Target, an acyl carrier protein from Enterobacterales: MSQVTDTAVRDFVKNELPLVTTLFLKKVDVDDQFALQELHEADDLAEMAAKYFSRFNVQSAPFSLENYFPWKTPTLLCRKPINQDKKPLTINMFIESARAGKWLYG

Starting nanobody: QVQLVESGGGLVQPGGSLRLSCAASGFTLTDYITIWVRQAPGKGPEWIAYIKGGYIVNRDDSTKGRFTISRDNAKNTLYLQMTSLKPEDTALYYCARKDPNLPEIDYRGPGTQVTVSS

A model of the two together, with the target as the first chain:
């Protein structure tokens, strides 16, 4: 039963990142597998991650933004998949790393 | 070639409203991250909100609920609707663009001054 810990991590990540809405001001909710780079910039994710490592006692090495940025952003009209050169950064990665006490993904 | 030109600033009483416009030329707004930034005297720049990939990201909690970013793609223009203005909102307001693949703003406008006088 680690649901309370997983929920605490998920809520922390979501609360430490800026509010995201559609252009019509409807709140965007993401699941644990969503690539956060689709919505957030490197500085916001780095700041959240630094607080996360401290808050949950997670060893940060080998975390490096070089593994996650730059992230290619499609235009609104482009429907073709973009080949990303960088790893997705997801809420699930933060949950799993909190369970392990260390960053698992580089 | 690339230009961002802000307008709509001025002197306003506390509780007032302003709408800022940022006319972009030389590029299409939807291809970039487009940002409203403010800078008060003696403070560093603050990103208020930006549009990325058709989503709004609101970075500044102190203006959340009072300031609304929007975009008109046909006019290639970014807007900031400001309501319930406070003296603390006094600042130079400028728009900027950022290539999604690079870490830095590459172009900004000269800004428009907003002064909220009590």
């Amino acid at each position: 039963m680690s649901q309370v810990t997983d929920t605490a991590v998920r809520d922390f990540v979501k609360n430490e990142l800026p509010l995201v809405t559609t252009l019509f001001l409807k709140k965007v909710d993401v699941d644990d597998q969503f690539a956060l780079q689709e919505l957030h910039e490197a500085d916001d994710l780095a700041e959240m991650a630094a607080k996360y490592f401290s808050r949950f006692n997670v060893q940060s090495a080998p975390f490096s933004l070089e593994n996650y940025f730059p992230w290619k952003t499609p235009t609104l009209l482009c429907r073709k998949p973009i080949n990303q050169d960088k790893k997705p950064l997801t809420i699930n990665m933060f949950i799993e790393s909190a369970r392990a006490g260390k960053w698992l993904y580089g | 070639q690339v230009q961002l030109v802000e307008s709509g600033g001025g002197l306003v009483q506390p509780g007032g409203s302003l709408r800022l416009s940022c006319a972009a030329s030389g590029f299409t707004l939807t291809d970039y991250i487009t940002i409203w930034v403010r800078q008060a005297p003696g403070k560093g720049p603050e990103w208020i909100a930006y549009i990325k990939g058709g989503y709004i990201v609101n970075r500044d909690d102190s203006t959340k609920g009072r300031f609304t970013i929007s975009r008109d793609n046909a006019k290639n223009t970014l807007y900031l609707q400001m309501t319930s203005l406070k003296p603390e909102d006094t600042a130079l307001y400028y728009c900027a663009r950022k290539d999604p693949n690079l870490p830095e703003i590459d172009y900004r406008g000269p800004g428009t001054q907003v002064t909220v006088s009590s």

The site on the target combined a largely hydrophobic stretch, Pro18 to Val28, with an acid-rich region, Gln37 to Asp44. The binder's CDR2 loop paired backbone to backbone with target Leu19 and Thr21 and formed salt bridges to target Glu41 and Asp44, while CDR3 lay against the loop around target Thr73.

All structures and binding outcomes here were predicted by computation, and none was measured. Numbering runs sequentially along each chain, without an antibody scheme, and residues belong to the binder unless marked as the target's. Each candidate was made from and compared with the reference, the best design up to that point.

## Candidate 1: T30A/Y55E

The T30A/Y55E variant was predicted to bind far worse. In CDR2, Tyr55 had rested against target Val20, Val28 and Leu39, while Thr30 in CDR1 only grazed target Leu76. The variant could not be placed reliably on the target. A carboxylate facing that hydrophobic patch was a plausible cause, although neither mutation was tested alone.

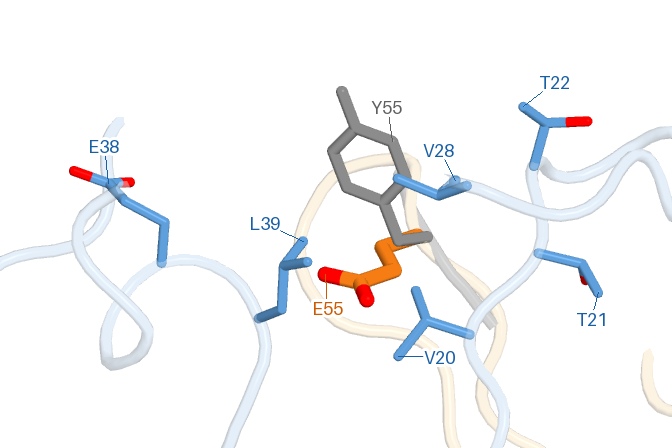
Y55E laid onto the reference pose near target Val20, Val28 and Leu39, with the old side chain gray, the new one orange and target residues blue. The close-ups each come from a single predicted structure, whose polar contacts are dashed; the discussion ignores those that don't recur across predictions.

## Candidate 2: I56A/N101G

The expected effect of I56A/N101G was weaker binding. Ala56 kept the backbone hydrogen bond to target Thr21 but lacked isoleucine's packing against target Leu23. Position 101 in CDR3 made only glancing contact before and after, so the missing hydrophobic contact seemed the likelier cost.

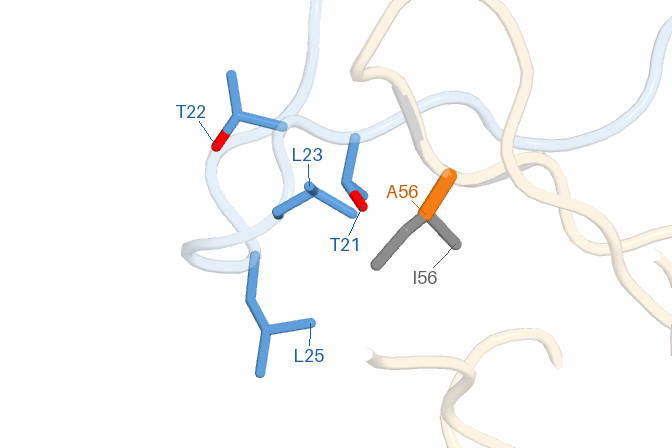
I56A beside target Thr21, Thr22, Leu23 and Leu25.

## Candidate 3: I33R/K98R

For I33R/K98R, the computed verdict was strongly destabilizing for binding. In CDR1, Arg33 replaced packing against target Glu41 with a salt bridge and hydrogen-bonded to target Thr73. In CDR3, Arg98 kept lysine's bridge to the same glutamate, but Pro100 lost its contact with target Thr73. Two bulky cations may have crowded one acid.

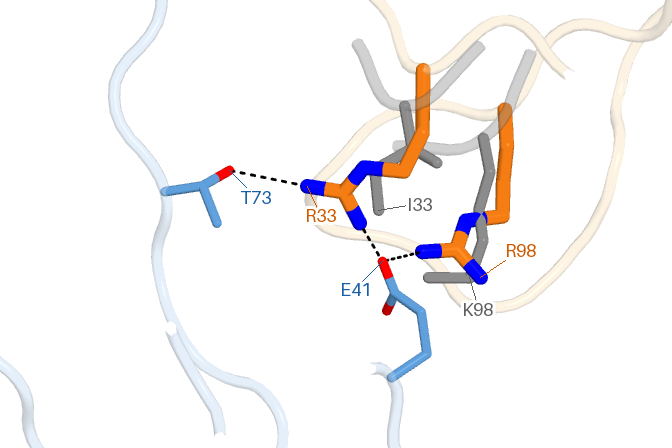
I33R/K98R with target Glu41 and Thr73.

## Candidate 4: N58H

When N58H was examined, modelled binding was enhanced. Asn58 had held target Leu19 through the backbone alone. His58 kept that bond, packed against target Leu19 and Thr21, and hydrogen-bonded to the threonine. A ring with polar nitrogens apparently suited this mixed surface, and the candidate became the reference.

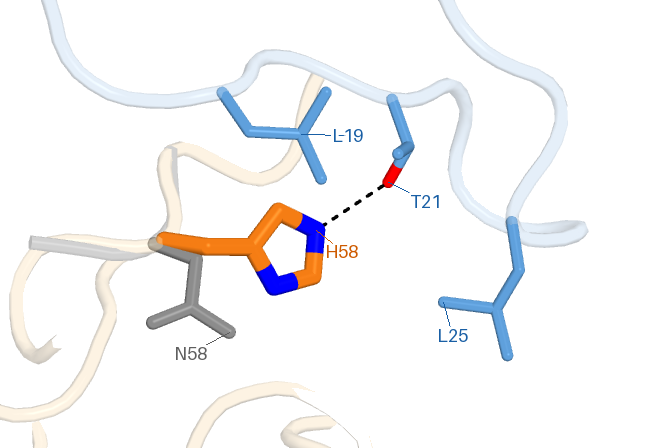
N58H near target Leu19, Thr21 and Leu25.

## Candidate 5: I51F

Were the binder to take on I51F, the prediction was for essentially no change in binding. Isoleucine and phenylalanine both leaned on target Leu23, and the larger side chain found no additional partner. The reference kept Ile51.

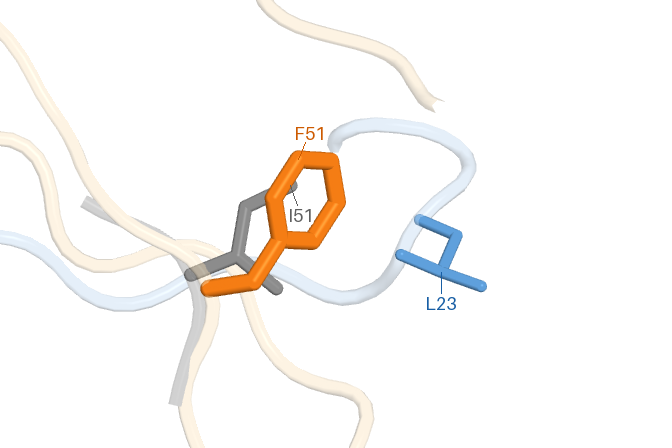
I51F beside target Leu23.

## Candidate 6: N101F

The N101F variant was predicted to bind about as well as the reference. Asparagine's hydrogen bond to the backbone of target Thr73 gave way to packing against target Lys72, whose long side chain offers some hydrophobic surface. The trade appeared even and was not carried forward.

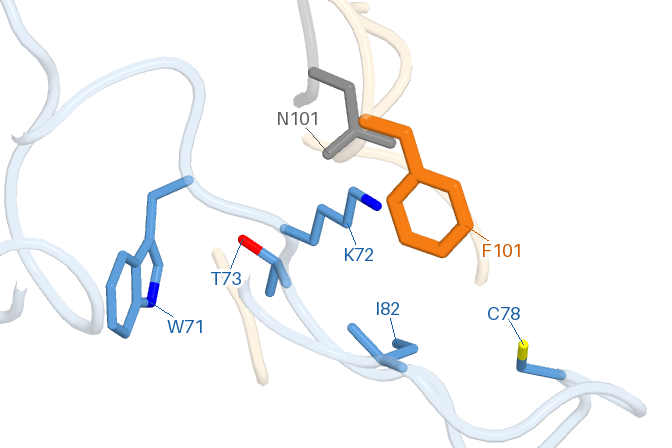
N101F near target Trp71, Lys72 and Thr73.

## Candidate 7: K52L

The expected effect of K52L was weaker binding. Lys52 in CDR2 had hydrogen-bonded to the backbone of target Gln37 and His40 and formed a salt bridge with target Glu41. Leucine packed against target Leu39 and His40 instead, which apparently could not replace the charged amine. Elsewhere, Tyr50 gained a hydrogen bond and Asn101 lost one.

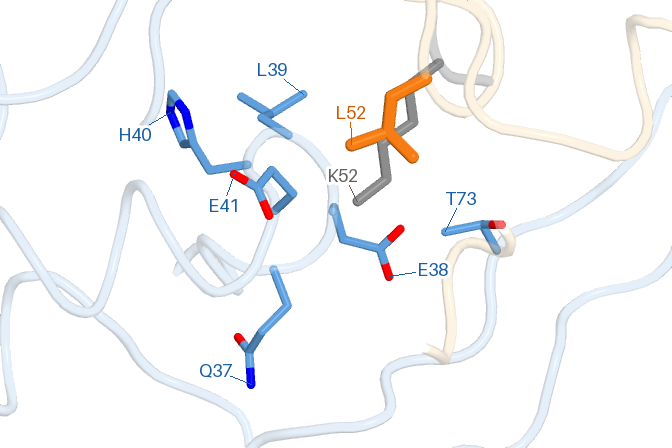
K52L beside target Gln37 to Glu41.

## Candidate 8: K52N/H58N

For K52N/H58N, the computed verdict was a large loss of binding. The short, neutral Asn52 scarcely reached target Glu41, and Asn58 gave up histidine's side-chain contacts with target Leu19 and Thr21. Both probably contributed, since the reversion undid an established gain and lysine's polar bonds were gone too.

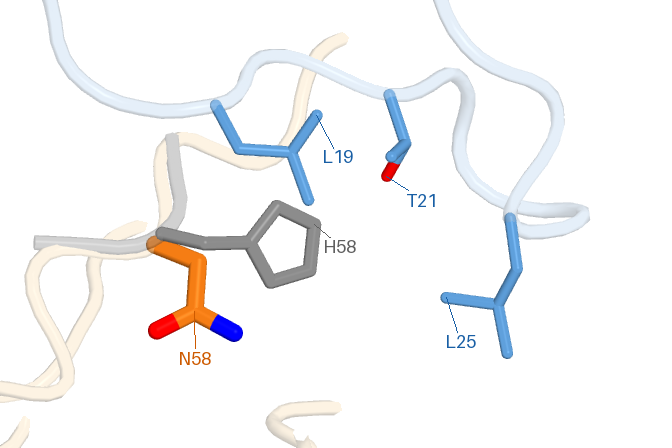
H58N near target Leu19, Thr21 and Leu25.

## Candidate 9: K52Y

When K52Y was examined, modelled binding was diminished. Tyrosine kept a hydrogen bond to the backbone of target Gln37 and spread over target Leu39, His40, Glu41 and Thr73, but it could form no salt bridge. Together with leucine and asparagine, it suggested that this position needed charge more than bulk.

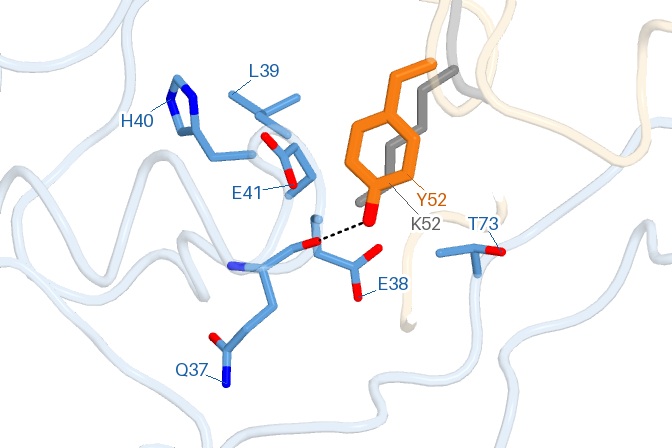
K52Y with target Gln37 to Glu41 and Thr73.

## Candidate 10: N101I/E104G

Taking on N101I/E104G was predicted to improve binding. Ile101 exchanged the hydrogen bond to target Thr73 for packing against target Pro70 and Lys72, and Lys52 gained contact with target Leu39. Position 104 had no stable contact before or after, though removing a negative charge may have helped near an acidic surface. Both CDR3 mutations entered the reference, their shares unresolved.

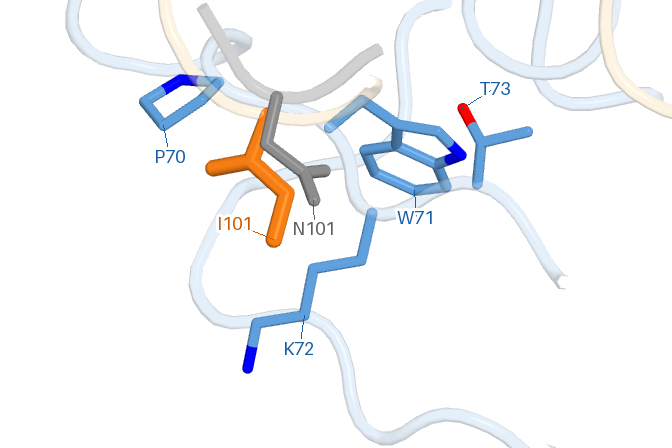
N101I beside target Pro70 to Thr73.

## Candidate 11: H58N/I101N

The H58N/I101N variant was predicted to bind worse. Asn58 retained only its backbone bond, and Asn101 touched target Lys72 but no longer Pro70. Arg59 also lost a salt bridge it had acquired with target Asp43. Gly104, the only remaining difference from the start, was not enough to match the reference.

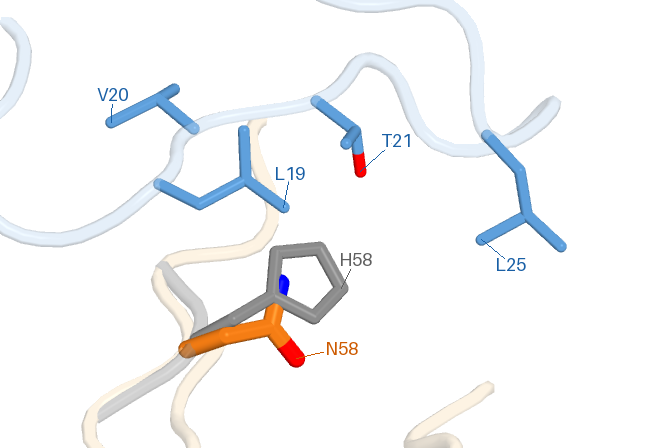
H58N near target Leu19, Val20 and Thr21.

## Candidate 12: Y55L/R59K

The expected effect of Y55L/R59K was weaker binding. Leu55 still met target Val20 and Val28 but touched target Thr22 in place of Leu39. Lys59 preserved the salt bridges to target Asp43 and Asp44 but lost arginine's packing against target Pro18. Hydrophobicity and charge were conserved, so shape probably mattered at one or both positions.

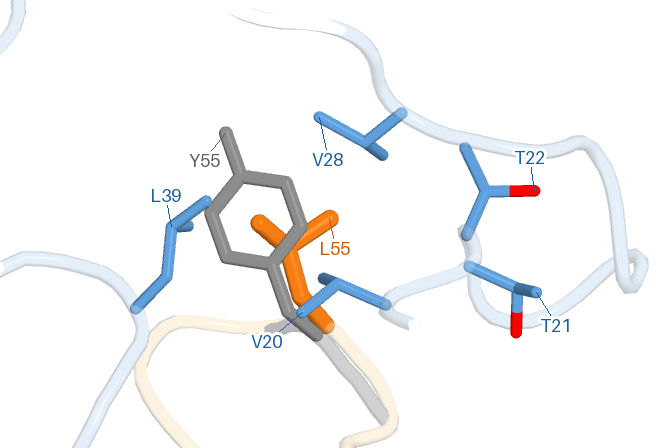
Y55L among target Val20, Thr22, Val28 and Leu39.

## Candidate 13: G54Y/R59P

For G54Y/R59P, the computed verdict was destabilizing for binding. Tyr54 added a backbone hydrogen bond with target Leu23 and packed against target Pro74 and Leu76. However, Pro59 kept only the contact with target Pro18, and Ile51 came away from target Leu23. Losing arginine's salt bridges may have outweighed the gains, though either mutation could have strained CDR2.

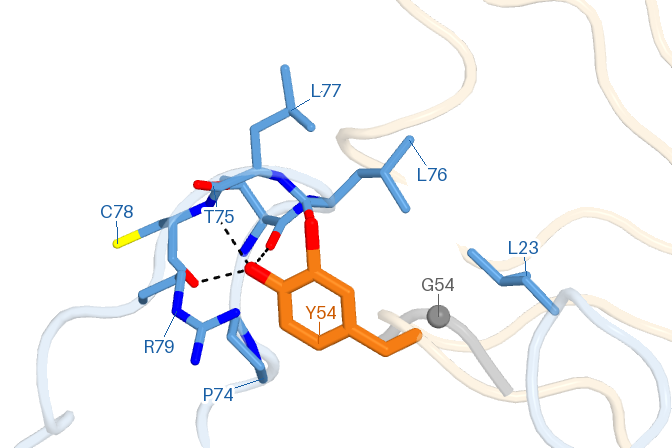
G54Y near target Leu23, Pro74 and Leu76.

## Candidate 14: Y50H/H58L

When Y50H/H58L was examined, modelled binding was diminished. The smaller His50 only brushed target Glu41, where tyrosine had packed. Leu58 maintained the contacts with target Leu19 but neither packed against nor hydrogen-bonded to target Thr21. Either loss in CDR2 could have explained the result.

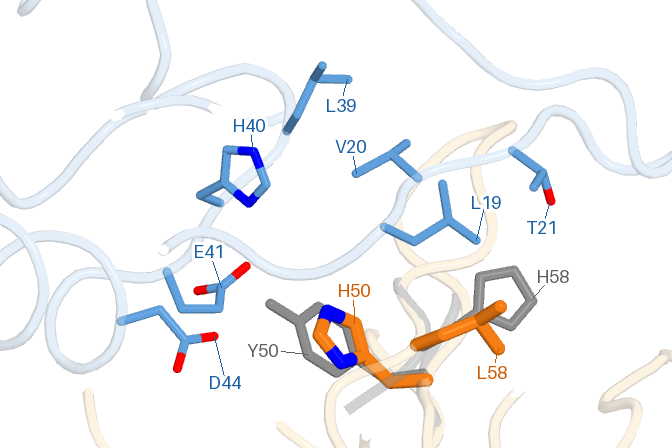
Y50H/H58L with target Leu19, Thr21, Glu41 and Asp44.

## Candidate 15: H58D/I101N

Were the binder to take on H58D/I101N, the prediction was for a large loss of binding. Asp58 kept only the backbone bond, and Asn101 traded packing for a hydrogen bond to target Thr73. Candidate 11 differed only in having Asn58 and suffered less. This pointed to a penalty for negative charge at 58, perhaps from shedding water beside target Leu19.

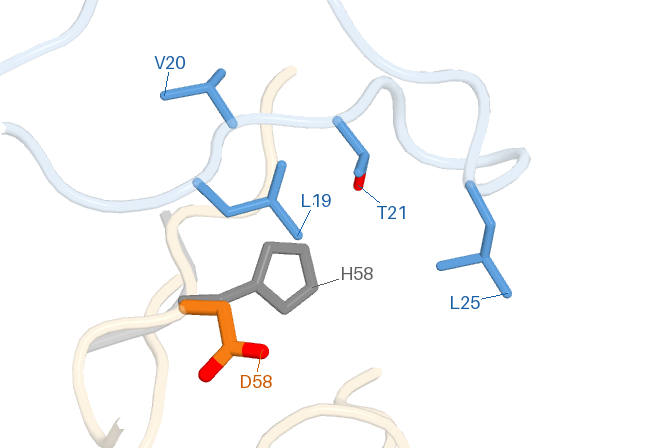
H58D near target Leu19, Val20 and Thr21.

## Candidate 16: T30S/K52Y

The T30S/K52Y variant was predicted to bind worse. Ser30, lacking threonine's methyl group, lost contact with target Leu76. Tyr52 again packed broadly, but target Glu41 lost its salt bridges to both positions 52 and 98. The result agreed with K52Y alone and left the cost of T30S uncertain.

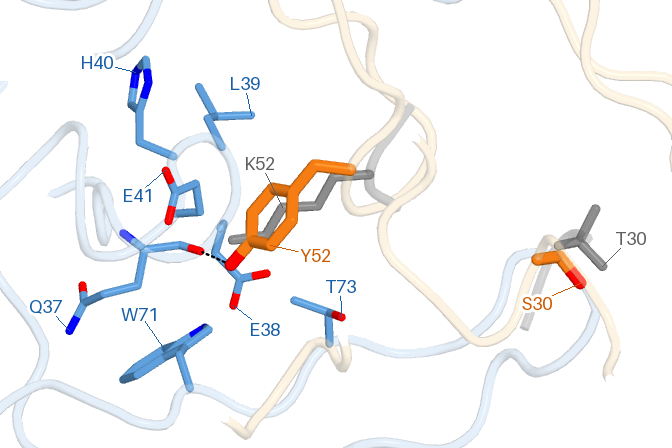
T30S/K52Y with target Gln37 to Glu41, Trp71 and Thr73.

## Candidate 17: I33T/L102G

The expected effect of I33T/L102G was stronger binding. Ile33 had only skimmed target Glu41 in the reference, whereas threonine packed against it and supplied a hydrogen bond. Leu102 had lacked a stable partner, and glycine lightly touched target Ala42 and Asp43.

Nearby, framework Trp47 met target Asp43 and Tyr50 hydrogen-bonded to target Asp44, while Arg59 and Lys98 lost their bridges to target Asp43 and Glu41, respectively. The smaller residues may have let the binder settle against the acidic region, but neither was tested alone. Both entered the reference.

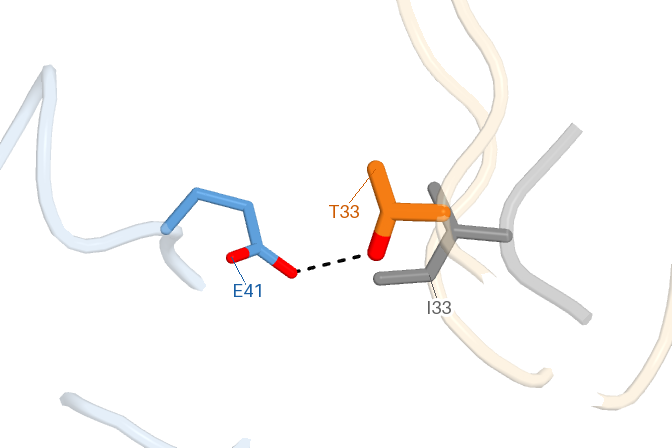
I33T beside target Glu41.

## Candidate 18: T33I/K98R

For T33I/K98R, the computed verdict was strongly destabilizing for binding. Ile33 lost the hydrogen bond to target Glu41, and Arg98 bridged to that glutamate instead of target Asp43. Trp47's packing and Tyr50's hydrogen bonds also disappeared. Both candidates containing Arg98 fared very poorly, which cast suspicion on it, although position 33 changed each time.

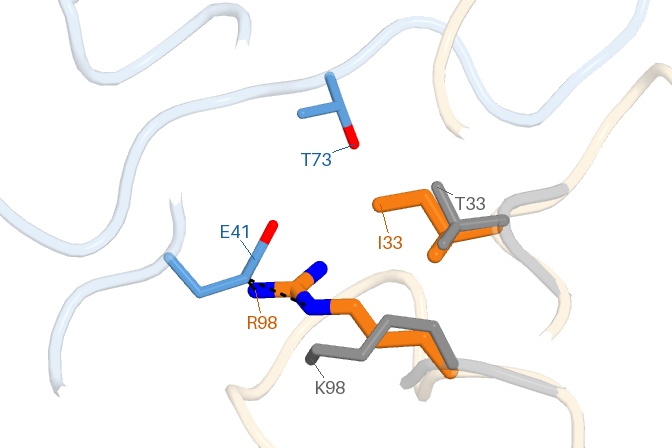
T33I/K98R near target Glu41 and Thr73, with the old binder laid onto the new pose.

## Candidate 19: G104R

When G104R was examined, modelled binding was greatly diminished. In the reference, the backbone of Gly104 hydrogen-bonded to target Asp43. Arginine made no lasting contact, and that aspartate lost Trp47's packing and Lys98's salt bridge, though it regained a bridge to Arg59. Glycine probably allowed a close CDR3 fit that a large side chain disrupted, despite its complementary charge.

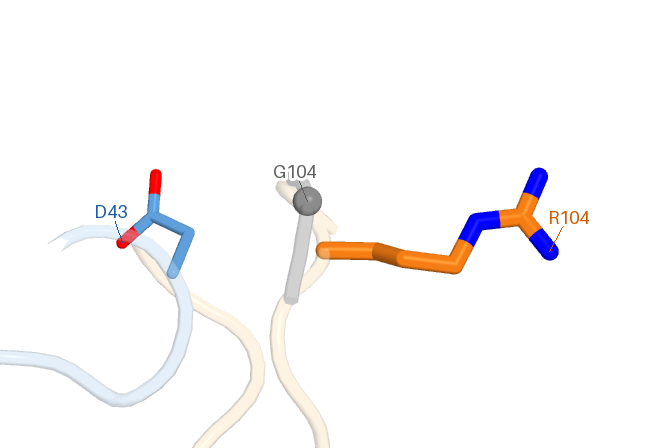
G104R near target Asp43.

## The resulting design

Candidate 17 was the best overall. It carried I33T/N58H/N101I/L102G/E104G and was predicted to bind far better than the starting nanobody, with a confidently modelled interface.

Final nanobody: QVQLVESGGGLVQPGGSLRLSCAASGFTLTDYTTIWVRQAPGKGPEWIAYIKGGYIVHRDDSTKGRFTISRDNAKNTLYLQMTSLKPEDTALYYCARKDPIGPGIDYRGPGTQVTVSS

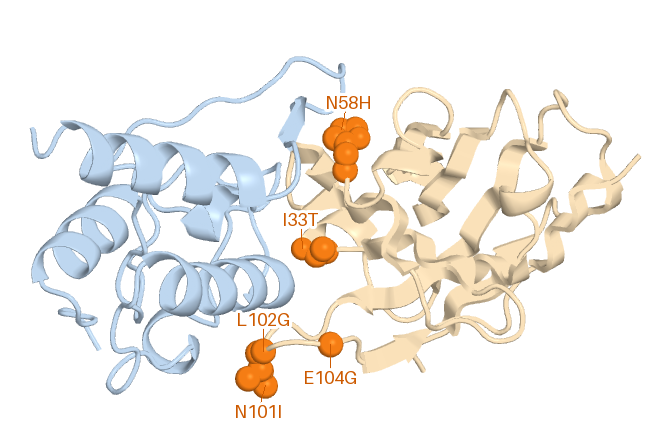
The final complex, with the target pale blue, the binder pale orange and side chains that differ from the start as orange spheres.

## What the target wanted

Along the target's hydrophobic stretch, the predictions favored CDR2 backbone pairing supported by well-fitted side chains. These were an aromatic Tyr55 against target Val20, Val28 and Leu39, hydrophobic residues at 51 and 56 against target Leu23, and His58 both packing and hydrogen-bonding at target Thr21. N58H was the only gain shown by a single mutation.

At the acidic region, they favored Lys52, Arg59 and Lys98 opposite target Glu41, Asp44 and Asp43, respectively, with hydrogen bonds from Thr33 and Tyr50. In CDR3, the preferred combination placed a hydrophobic Ile101 between the nearby Lys98 and the glycines at 102 and 104, although Ile101 had no steady contact in the final model.

The predictions argued against neutral replacements for Lys52, an acid at 58 and arginine at 104. With less certainty, because the mutations came in pairs, they also disfavored an acid at 55, smaller side chains at 50, 55, 56 or 59, and arginine at 33 or 98. Positive charge appeared useful on this acidic target only where the side chain fitted and reached a partner.